Client: The target is a bacterial addiction module toxin of the HicA family.

Target sequence: MKLPRDVSGRDLVKALCRDWGYRQVHQVGSHIILQTDTPQSHRISIPDHSRLRLGTFSAILRAVAQAKRVSKDDLLRSL

Starting nanobody sequence: QVQLVESGGGVVQPGRSLRLSCAASGFVSSITIMGWYRQAPGKQRELVARIVIRIGAINYADSVKGRFTISRDNSKNTMYLQMNSLKPEDTAVYYCAAYRSDDSGISTAHWGQGTQVTVSS

The predicted pose of the binder on its target:
């Protein structure tokens, strides 16, 4: 599986809210804070950058995959 | 607004099957996720099965894999949960859930009222 290099923070926020049950609850500086309540409560911070660094993007995908109990591949298909 | 109506619950013996239905009505065109959750007395609500409509991804709780199957019919306004090989630990109120989302990133969850499933000998 190959991570895309050109995903923006806003693109990731849009996909997580659209397909994965997150909602934006506030923004702290350059970070957008998302919350989900299903299957369990989980909050995650997404940098509002025009291009996410690959390490940051990979870490966010791992956290969401764990919280939603889904594969990274399914998350990437949403982007 | 979206309205969700569950049906198909009941009392059955272990090893038997039930099929739950969830009929969605109202503003259904922006539904992006549909799923089944359950809550047993004294426990937290847990995911049973979910469909991400745009990409066709289906996810099951480990406790139901191989026994339960989620599906949607051709109308796309009705979702089903086929529950085979039922066990007493499947006893719970089962809820249909749908998420609506728009391009601005707003996601709204809608819940049915629940249908009771009781598995006992």
């Amino acid at each position: 599986m190959k991570l895309p290099r050109d995903v923006s923070g806003r693109d990731l926020v849009k996909a997580l809210c659209r397909d994965w049950g997150y909602r934006q609850v506030h923004q702290v500086g350059s970070h957008i804070i998302l919350q989900t309540d299903t299957p369990q409560s989980h909050r995650i911070s997404i940098p509002d950058h025009s291009r996410l660094r690959l390490g940051t993007f990979s870490a966010i995908l791992r956290a969401v995959a764990q919280a939603k109990r889904v594969s990274k591949d399914d998350l990437l298909r949403s982007l | 607004q979206v309205q969700l109506v569950e049906s198909g619950g009941g009392v059955v013996q272990p090893g038997r099957s039930l099929r739950l239905s969830c009929a969605a009505s109202g503003f259904v065109s922006s539904i992006t996720i549909m799923g089944w959750y359950r809550q047993a007395p004294g426990k937290q609500r847990e995911l049973v099965a979910r469909i991400v409509i745009r990409i066709g991804a289906i996810n099951y709780a480990d406790s139901v894999k191989g026994r339960f199957t989620i599906s949607r019919d051709n109308s796309k306004n009705t979702m089903y949960l086929q529950m085979n090989s039922l066990k007493p630990e499947d006893t719970a109120v089962y809820y249909c859930a749908a998420y609506r989302s728009d391009d601005s990133g707003i996601s709204t969850a809608h819940w049915g009222q629940g249908t009771q499933v009781t598995v006992s000998s």

Every structure and binding verdict here is a prediction drawn from a modelled interface, not a measurement.

Could N59M/A109I boost the nanobody's affinity for the target?

Consultant: Yes, it is predicted to boost binding, and this variant becomes the working design. With each chain numbered sequentially, Asn59 in CDR2 lies against the target's Val70, whereas the longer, nonpolar methionine reaches the target's Pro39 and Arg69. Position 109 in CDR3 makes no lasting contact before or after. That points toward the methionine, but the changes come together, so neither can take the credit.

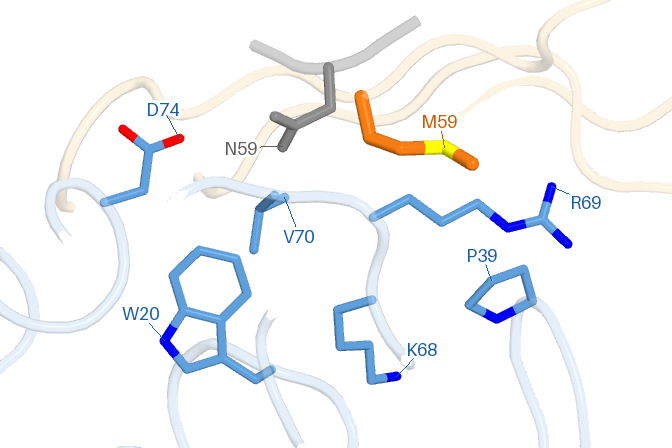
N59M is shown with the old side chain gray, the new one orange and target residues, including Pro39, Arg69 and Val70, blue. These views use one predicted model apiece and draw its polar contacts as dashes; the discussion ignores those that don't recur across predictions.

Client: Would the T32L/S101V variant outcompete the working design?

Consultant: No, it is expected to lose. Thr32 in CDR1 rests on the target's Arg18 and hydrogen-bonds to its backbone, while Ser101 in CDR3 grazes the target's Cys17 and Arg18. With both hydroxyls gone, the nanobody has no reliable placement. Losing the threonine's bond may matter, though the pair cannot be separated.

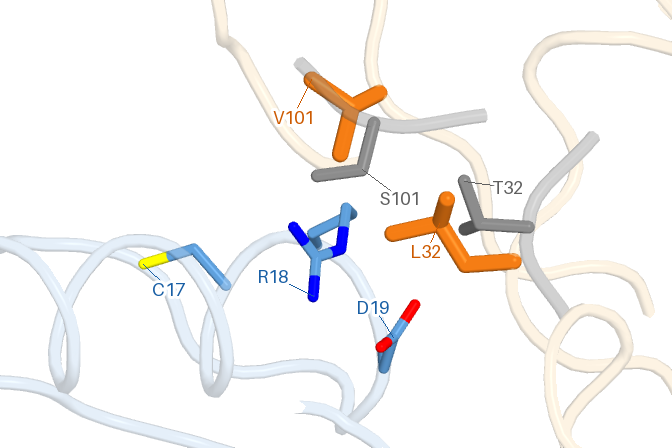
T32L/S101V is shown beside target Cys17, Arg18 and Asp19.

Client: Is R54N a favourable change for binding?

Consultant: No, it is predicted to be strongly unfavourable. Arg54 in CDR2 forms a salt bridge with the target's Asp19, hydrogen-bonds to the backbone of its Ser78, and lies against its Arg18 despite their like charges. Asparagine is neutral and probably too short to span these partners, and no dependable binding pose emerges.

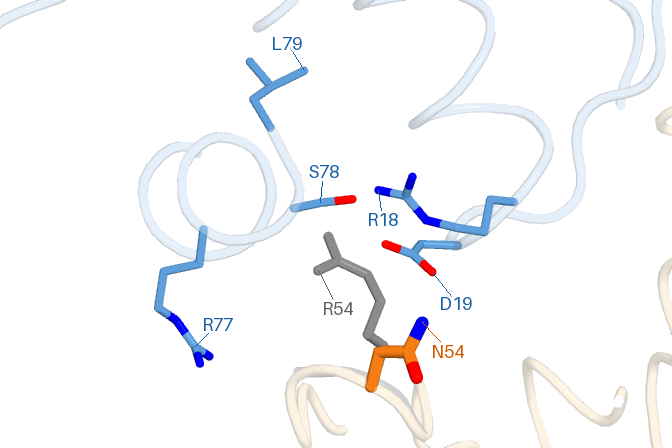
R54N is overlaid on the earlier pose, near target Arg18, Asp19 and Ser78.

Client: Could I55D strengthen binding?

Consultant: No, modelled binding drops sharply. Ile55 in CDR2 nestles among the target's Trp20, Arg77 and Ser78, with a backbone hydrogen bond to that arginine. The aspartate variant cannot be placed with confidence, probably because burying a charge against tryptophan is costly, even with an arginine nearby.

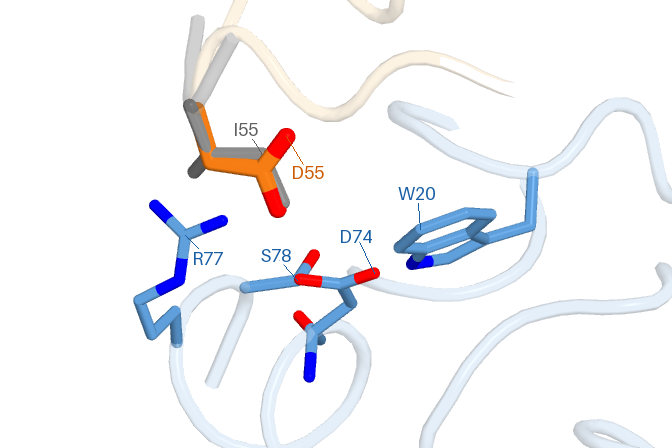
I55D is overlaid on the earlier pose, near target Trp20, Arg77 and Ser78.

Client: Would I33K beat the working design?

Consultant: No, it is predicted to lose heavily. Ile33 in CDR1 sits against the target's Asp19 and Trp20. Lysine might seem a partner for the aspartate, but the variant finds no convincing pose, which suggests that this spot needs nonpolar packing more than an opposite charge.

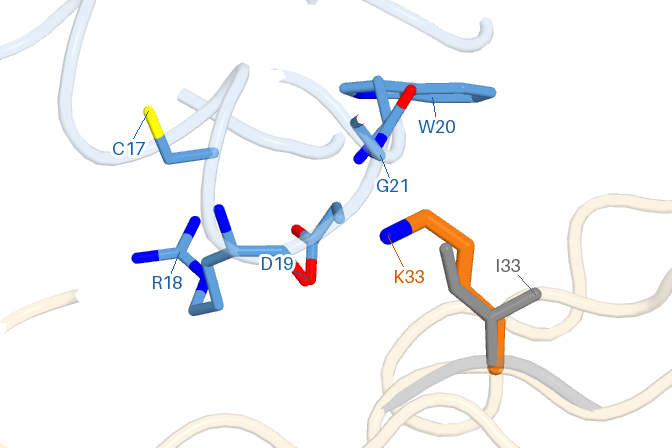
I33K is overlaid on the earlier pose, near target Asp19 and Trp20.

Client: Could you say whether D103L is favourable?

Consultant: It is predicted to be about neutral, so Asp103 stays. Neither aspartate nor leucine at this CDR3 position keeps in touch with the target, so the added hydrophobic surface presumably has nothing to bury against.

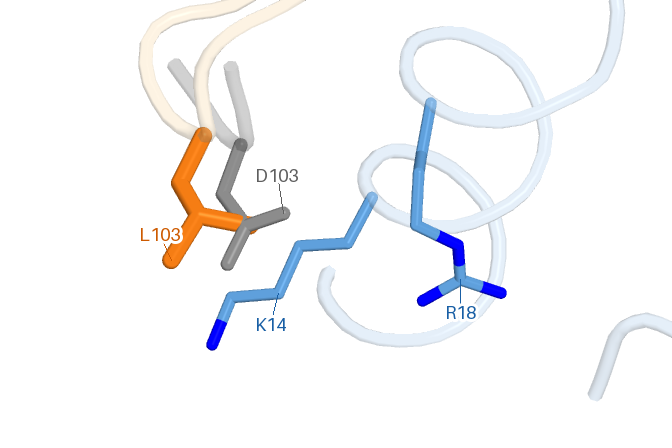
D103L is shown with target Lys14 and Arg18.

Client: Could R54Q raise affinity?

Consultant: No, computed binding is far weaker, and the pose becomes uncertain. Glutamine reaches further than asparagine and can donate hydrogen bonds, but it cannot replace the salt bridge to the target's Asp19. Polarity alone seems insufficient.

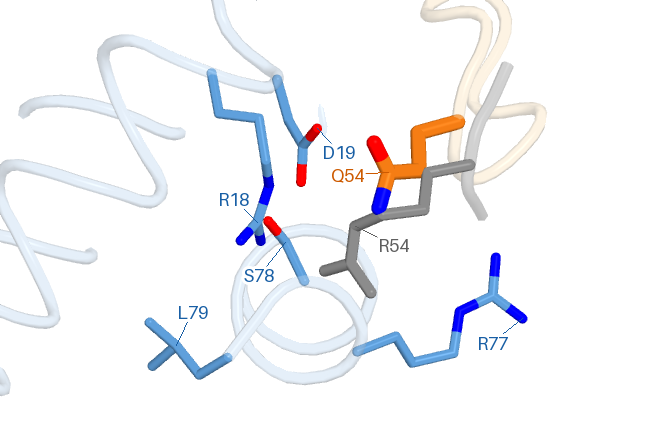
R54Q is shown beside target Arg18, Asp19 and Ser78.

Client: Would the R54Y variant outcompete the working design?

Consultant: No, it is expected to fall far behind, with no trustworthy pose. Tyrosine offers bulk and a flat face that might lie along the target's Arg18, but no positive charge for the neighbouring Asp19. Size apparently cannot substitute either.

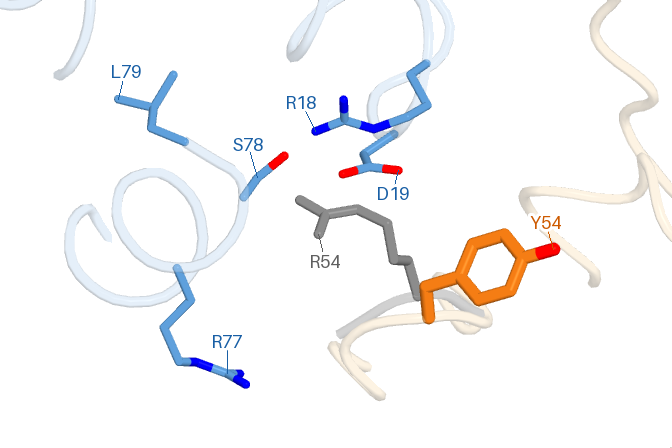
R54Y is overlaid on the earlier pose, near target Arg18, Asp19 and Ser78.

Client: Does R50K favour binding?

Consultant: No, the prediction is unfavourable. Arg50 in CDR2 hydrogen-bonds to the backbone of the target's Lys68. Lysine bonds to the target's Thr38 instead and brings its charge close to that of Lys68, while the binder's Met59 loses contact with the target's Arg69. The charge is conserved, so arginine's reach and geometry probably matter here.

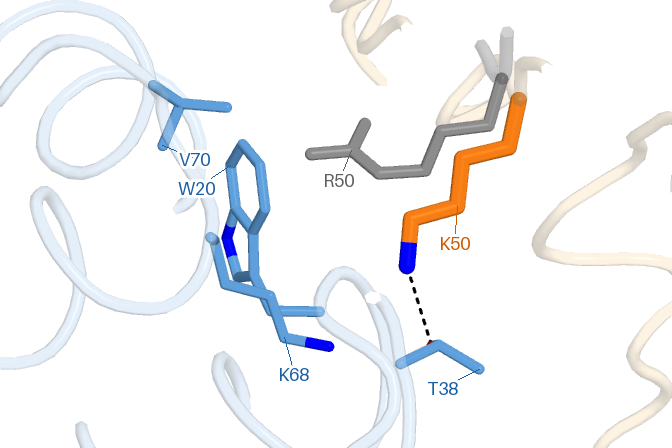
R50K is shown beside target Thr38 and Lys68.

Client: Could V52R tighten binding?

Consultant: No, it is predicted to weaken binding greatly. Val52 in CDR2 fits against the target's Asp19 and Trp20, and arginine leaves the complex without a settled arrangement. As at binder position 33, a long, charged side chain seems ill suited to covering the tryptophan.

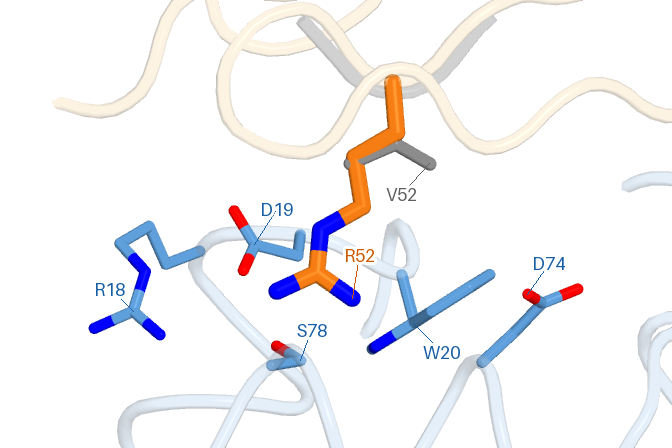
V52R is overlaid on the earlier pose, near target Asp19 and Trp20.

Client: Would S101F win out over the working design?

Consultant: Yes, it is predicted to win, and Phe101 is carried forward. Where serine only brushes the target's Cys17 and Arg18, phenylalanine lies against both and reaches Lys14 on the same helix. The binder's Ile55 also gains contact with the target's Asp74. The ring probably helps by covering the cysteine and the hydrocarbon stems of the two basic residues.

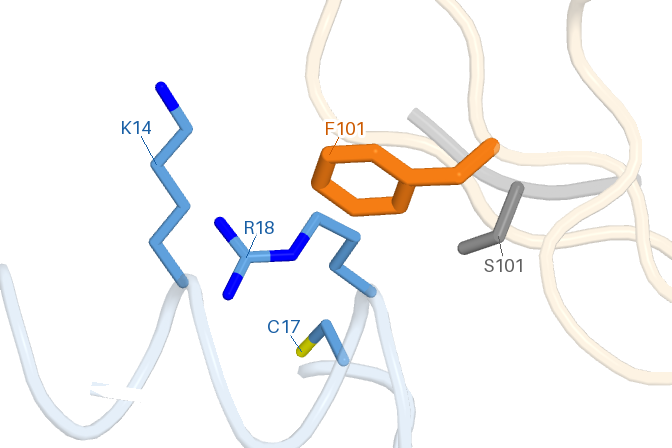
S101F is shown beside target Lys14, Cys17 and Arg18.

Client: With Phe101 in the binder, is R54Y favourable?

Consultant: No, it is again predicted to be highly unfavourable, and no reliable pose is found. The extra CDR3 packing apparently cannot make up for arginine's links to the target's Asp19 and Ser78.

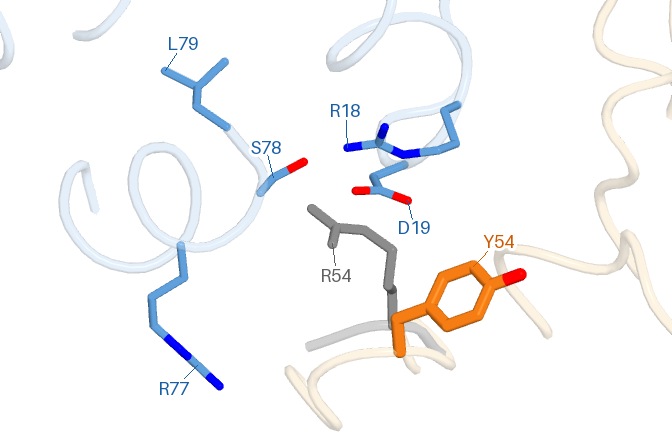
R54Y is overlaid on the earlier pose, with target Arg18, Asp19 and Ser78.

Client: Could V52Y boost affinity?

Consultant: No, modelled binding stays roughly level, and Val52 is kept. Tyrosine retains the target's Trp20, gives up its Asp19, and reaches its Val70 and Lys68, bonding to the latter's backbone. Among other shifts, the binder's Arg50 gains a bond to the target's Thr38, but binder Arg54 and Ile55 lose their hydrogen bonds to target Ser78 and Arg77, and binder Phe101 leaves target Lys14. Gains and losses seem to cancel.

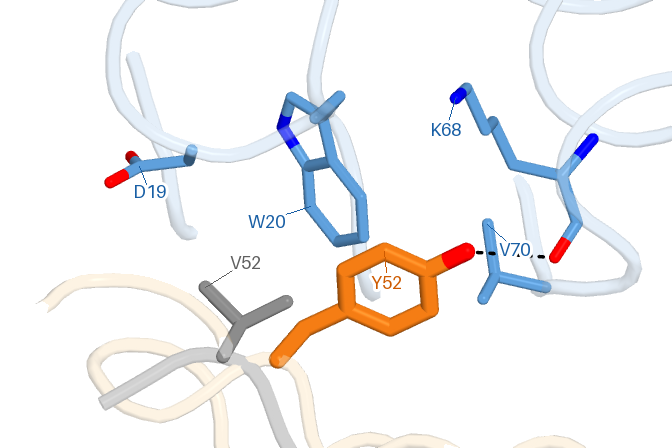
V52Y is shown beside target Trp20, Lys68 and Val70.

Client: Would the I55Y variant outcompete the working design?

Consultant: No, it is expected to lose by a wide margin. Tyrosine still touches the target's Arg77 and Ser78 and bonds to the Arg77 backbone, but loses isoleucine's contacts with the target's Trp20 and Asp74. Next door, binder Arg54 loses its packing against target Arg18 and its bond to target Ser78. The ring appears too bulky for this niche.

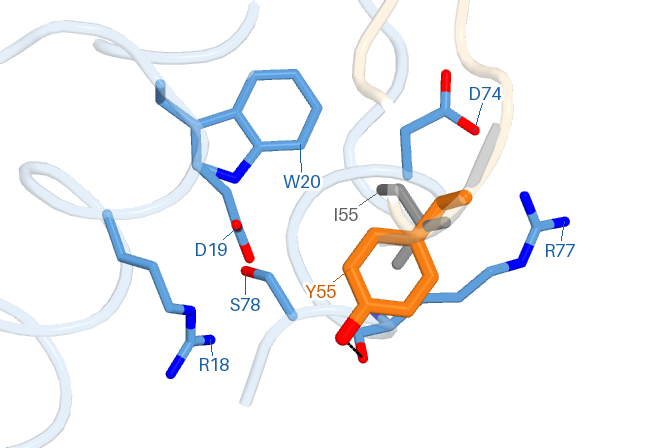
I55Y is shown beside target Trp20, Asp74, Arg77 and Ser78.

Client: Is A57S a favourable change?

Consultant: Yes, it is computed to be favourable, and Ser57 joins the working design. Alanine at this CDR2 position already touches the target's Asp74. Serine keeps that contact and adds a hydrogen bond to the aspartate, which probably explains the gain, since a hydroxyl needs little extra room.

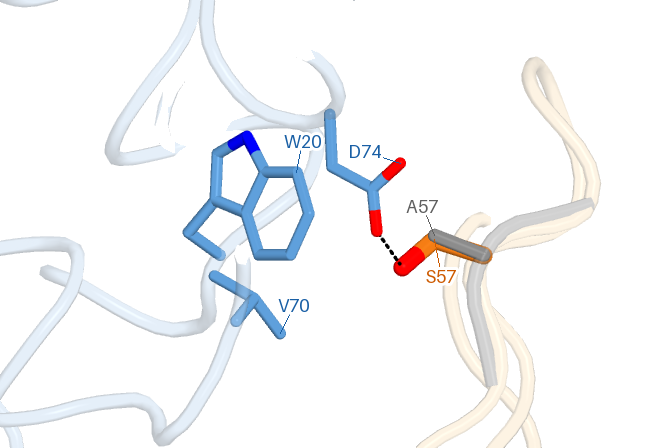
A57S is shown beside target Trp20, Val70 and Asp74.

Client: Could R54G improve binding?

Consultant: No, predicted binding falls steeply. Glycine has no side chain and retains none of arginine's contacts, and the binder's Ile55 also loses its backbone bond to the target's Arg77. The arginine may therefore help hold its own loop in place.

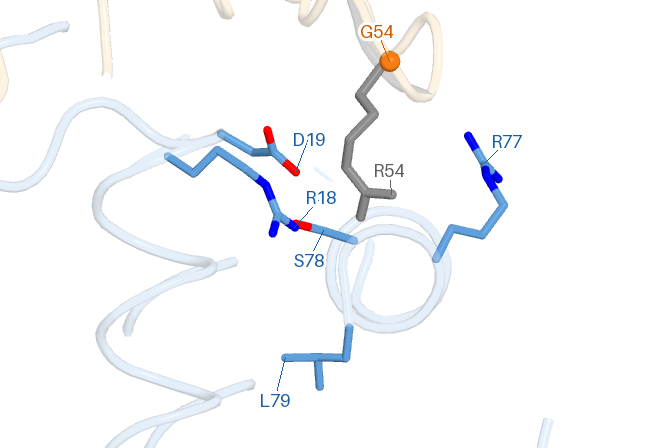
R54G is shown with target Asp19, Arg77 and Ser78.

Client: Would T32Q/S57Y beat the working design?

Consultant: No, it is predicted to do far worse, with no clear pose. Binder Thr32 bonds to the backbone of the target's Arg18, and binder Ser57 to the target's Asp74. Larger replacements could break these bonds or crowd the interface, but either change, or both, could be responsible.

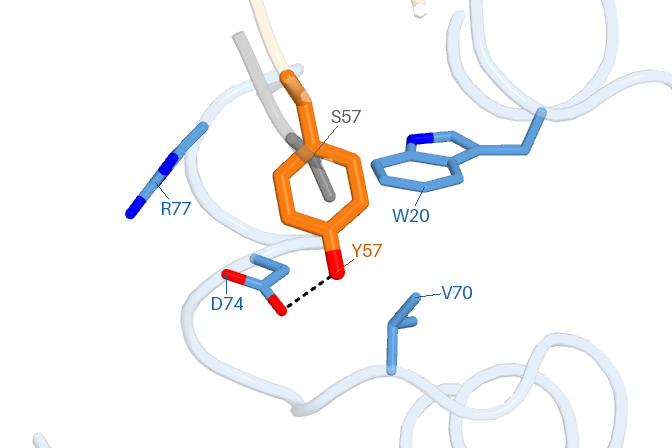
S57Y is shown beside target Trp20, Val70, Asp74 and Arg77.

Client: Could you say whether Y99N favours binding?

Consultant: Yes, the prediction is favourable, and Asn99 is carried forward. In the working design, Tyr99 in CDR3 rests on the target's Gly21, which asparagine only skims. Binder Arg50 regains its bond to the backbone of target Lys68, while binder Met59 loses contact with target Pro39. Removing the ring may let the nanobody settle differently, but the contacts do not clearly explain the gain.

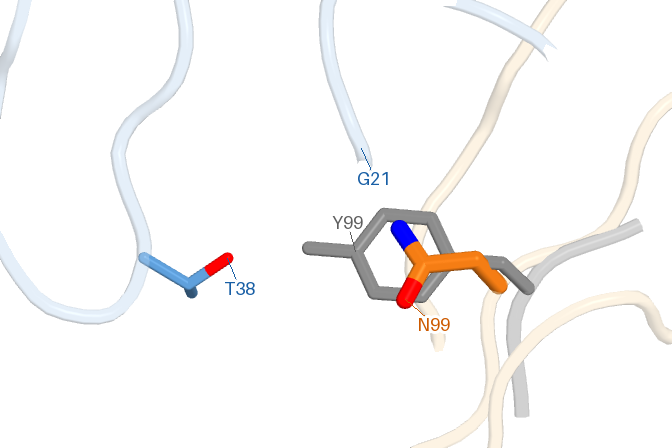
Y99N is shown with target Gly21 and Thr38.

Client: Could R54D increase affinity?

Consultant: No, it is expected to reduce binding severely, and the variant has no credible placement. Aspartate removes the salt bridge and would set a negative charge near the target's Asp19. Any attraction to the target's Arg18 seems unable to compensate.

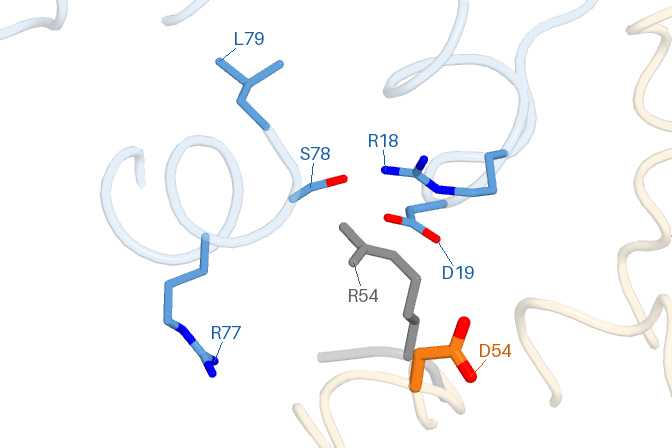
R54D is overlaid on the earlier pose, near target Arg18, Asp19 and Ser78.

Client: Which design comes out best overall?

Consultant: The one carrying A57S/N59M/Y99N/S101F/A109I. It is predicted to bind far better than the starting nanobody, and its interface is modelled with confidence.

Final sequence: QVQLVESGGGVVQPGRSLRLSCAASGFVSSITIMGWYRQAPGKQRELVARIVIRIGSIMYADSVKGRFTISRDNSKNTMYLQMNSLKPEDTAVYYCAANRFDDSGISTIHWGQGTQVTVSS

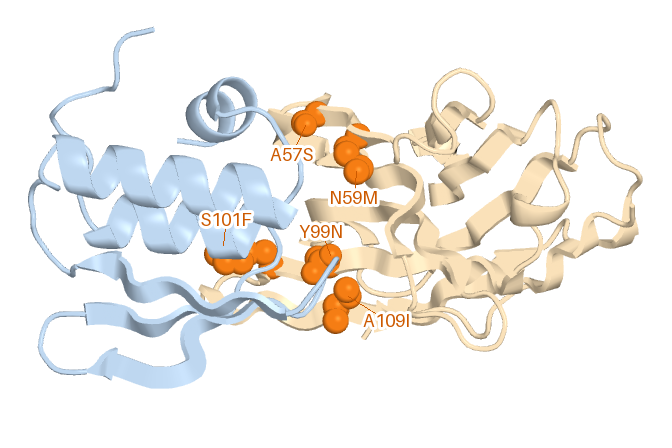
The whole final complex is shown with the target pale blue, the binder pale orange and the side chains that differ from the start as orange spheres.

Client: What does this target want from a binder?

Consultant: The predictions favour an interface centred on CDR2. Binder Arg54 links the target's Asp19 and Ser78, and no replacement tried comes close. Binder Ile33, Val52 and Ile55 cover the target's Trp20 with branched, nonpolar side chains. Around this core, the favoured design has hydrogen bonds from binder Thr32 and Arg50 to the backbones of target Arg18 and Lys68, and from binder Ser57 to target Asp74.

In CDR3, the predictions favour phenylalanine at 101, against the target helix bearing Lys14, Cys17 and Arg18, and asparagine over tyrosine at 99. The binder's Met59 and Ile109 are supported only as a pair, and its Thr32 is never changed alone.

They argue against replacing the binder's Arg54, swapping its Arg50 for lysine, or putting charges at positions 33, 52 or 55, even where an opposite charge lies nearby. The predicted effect of an aromatic ring depends on its position: it helps at 101, is merely tolerated at 52, and is very costly at 54 and 55.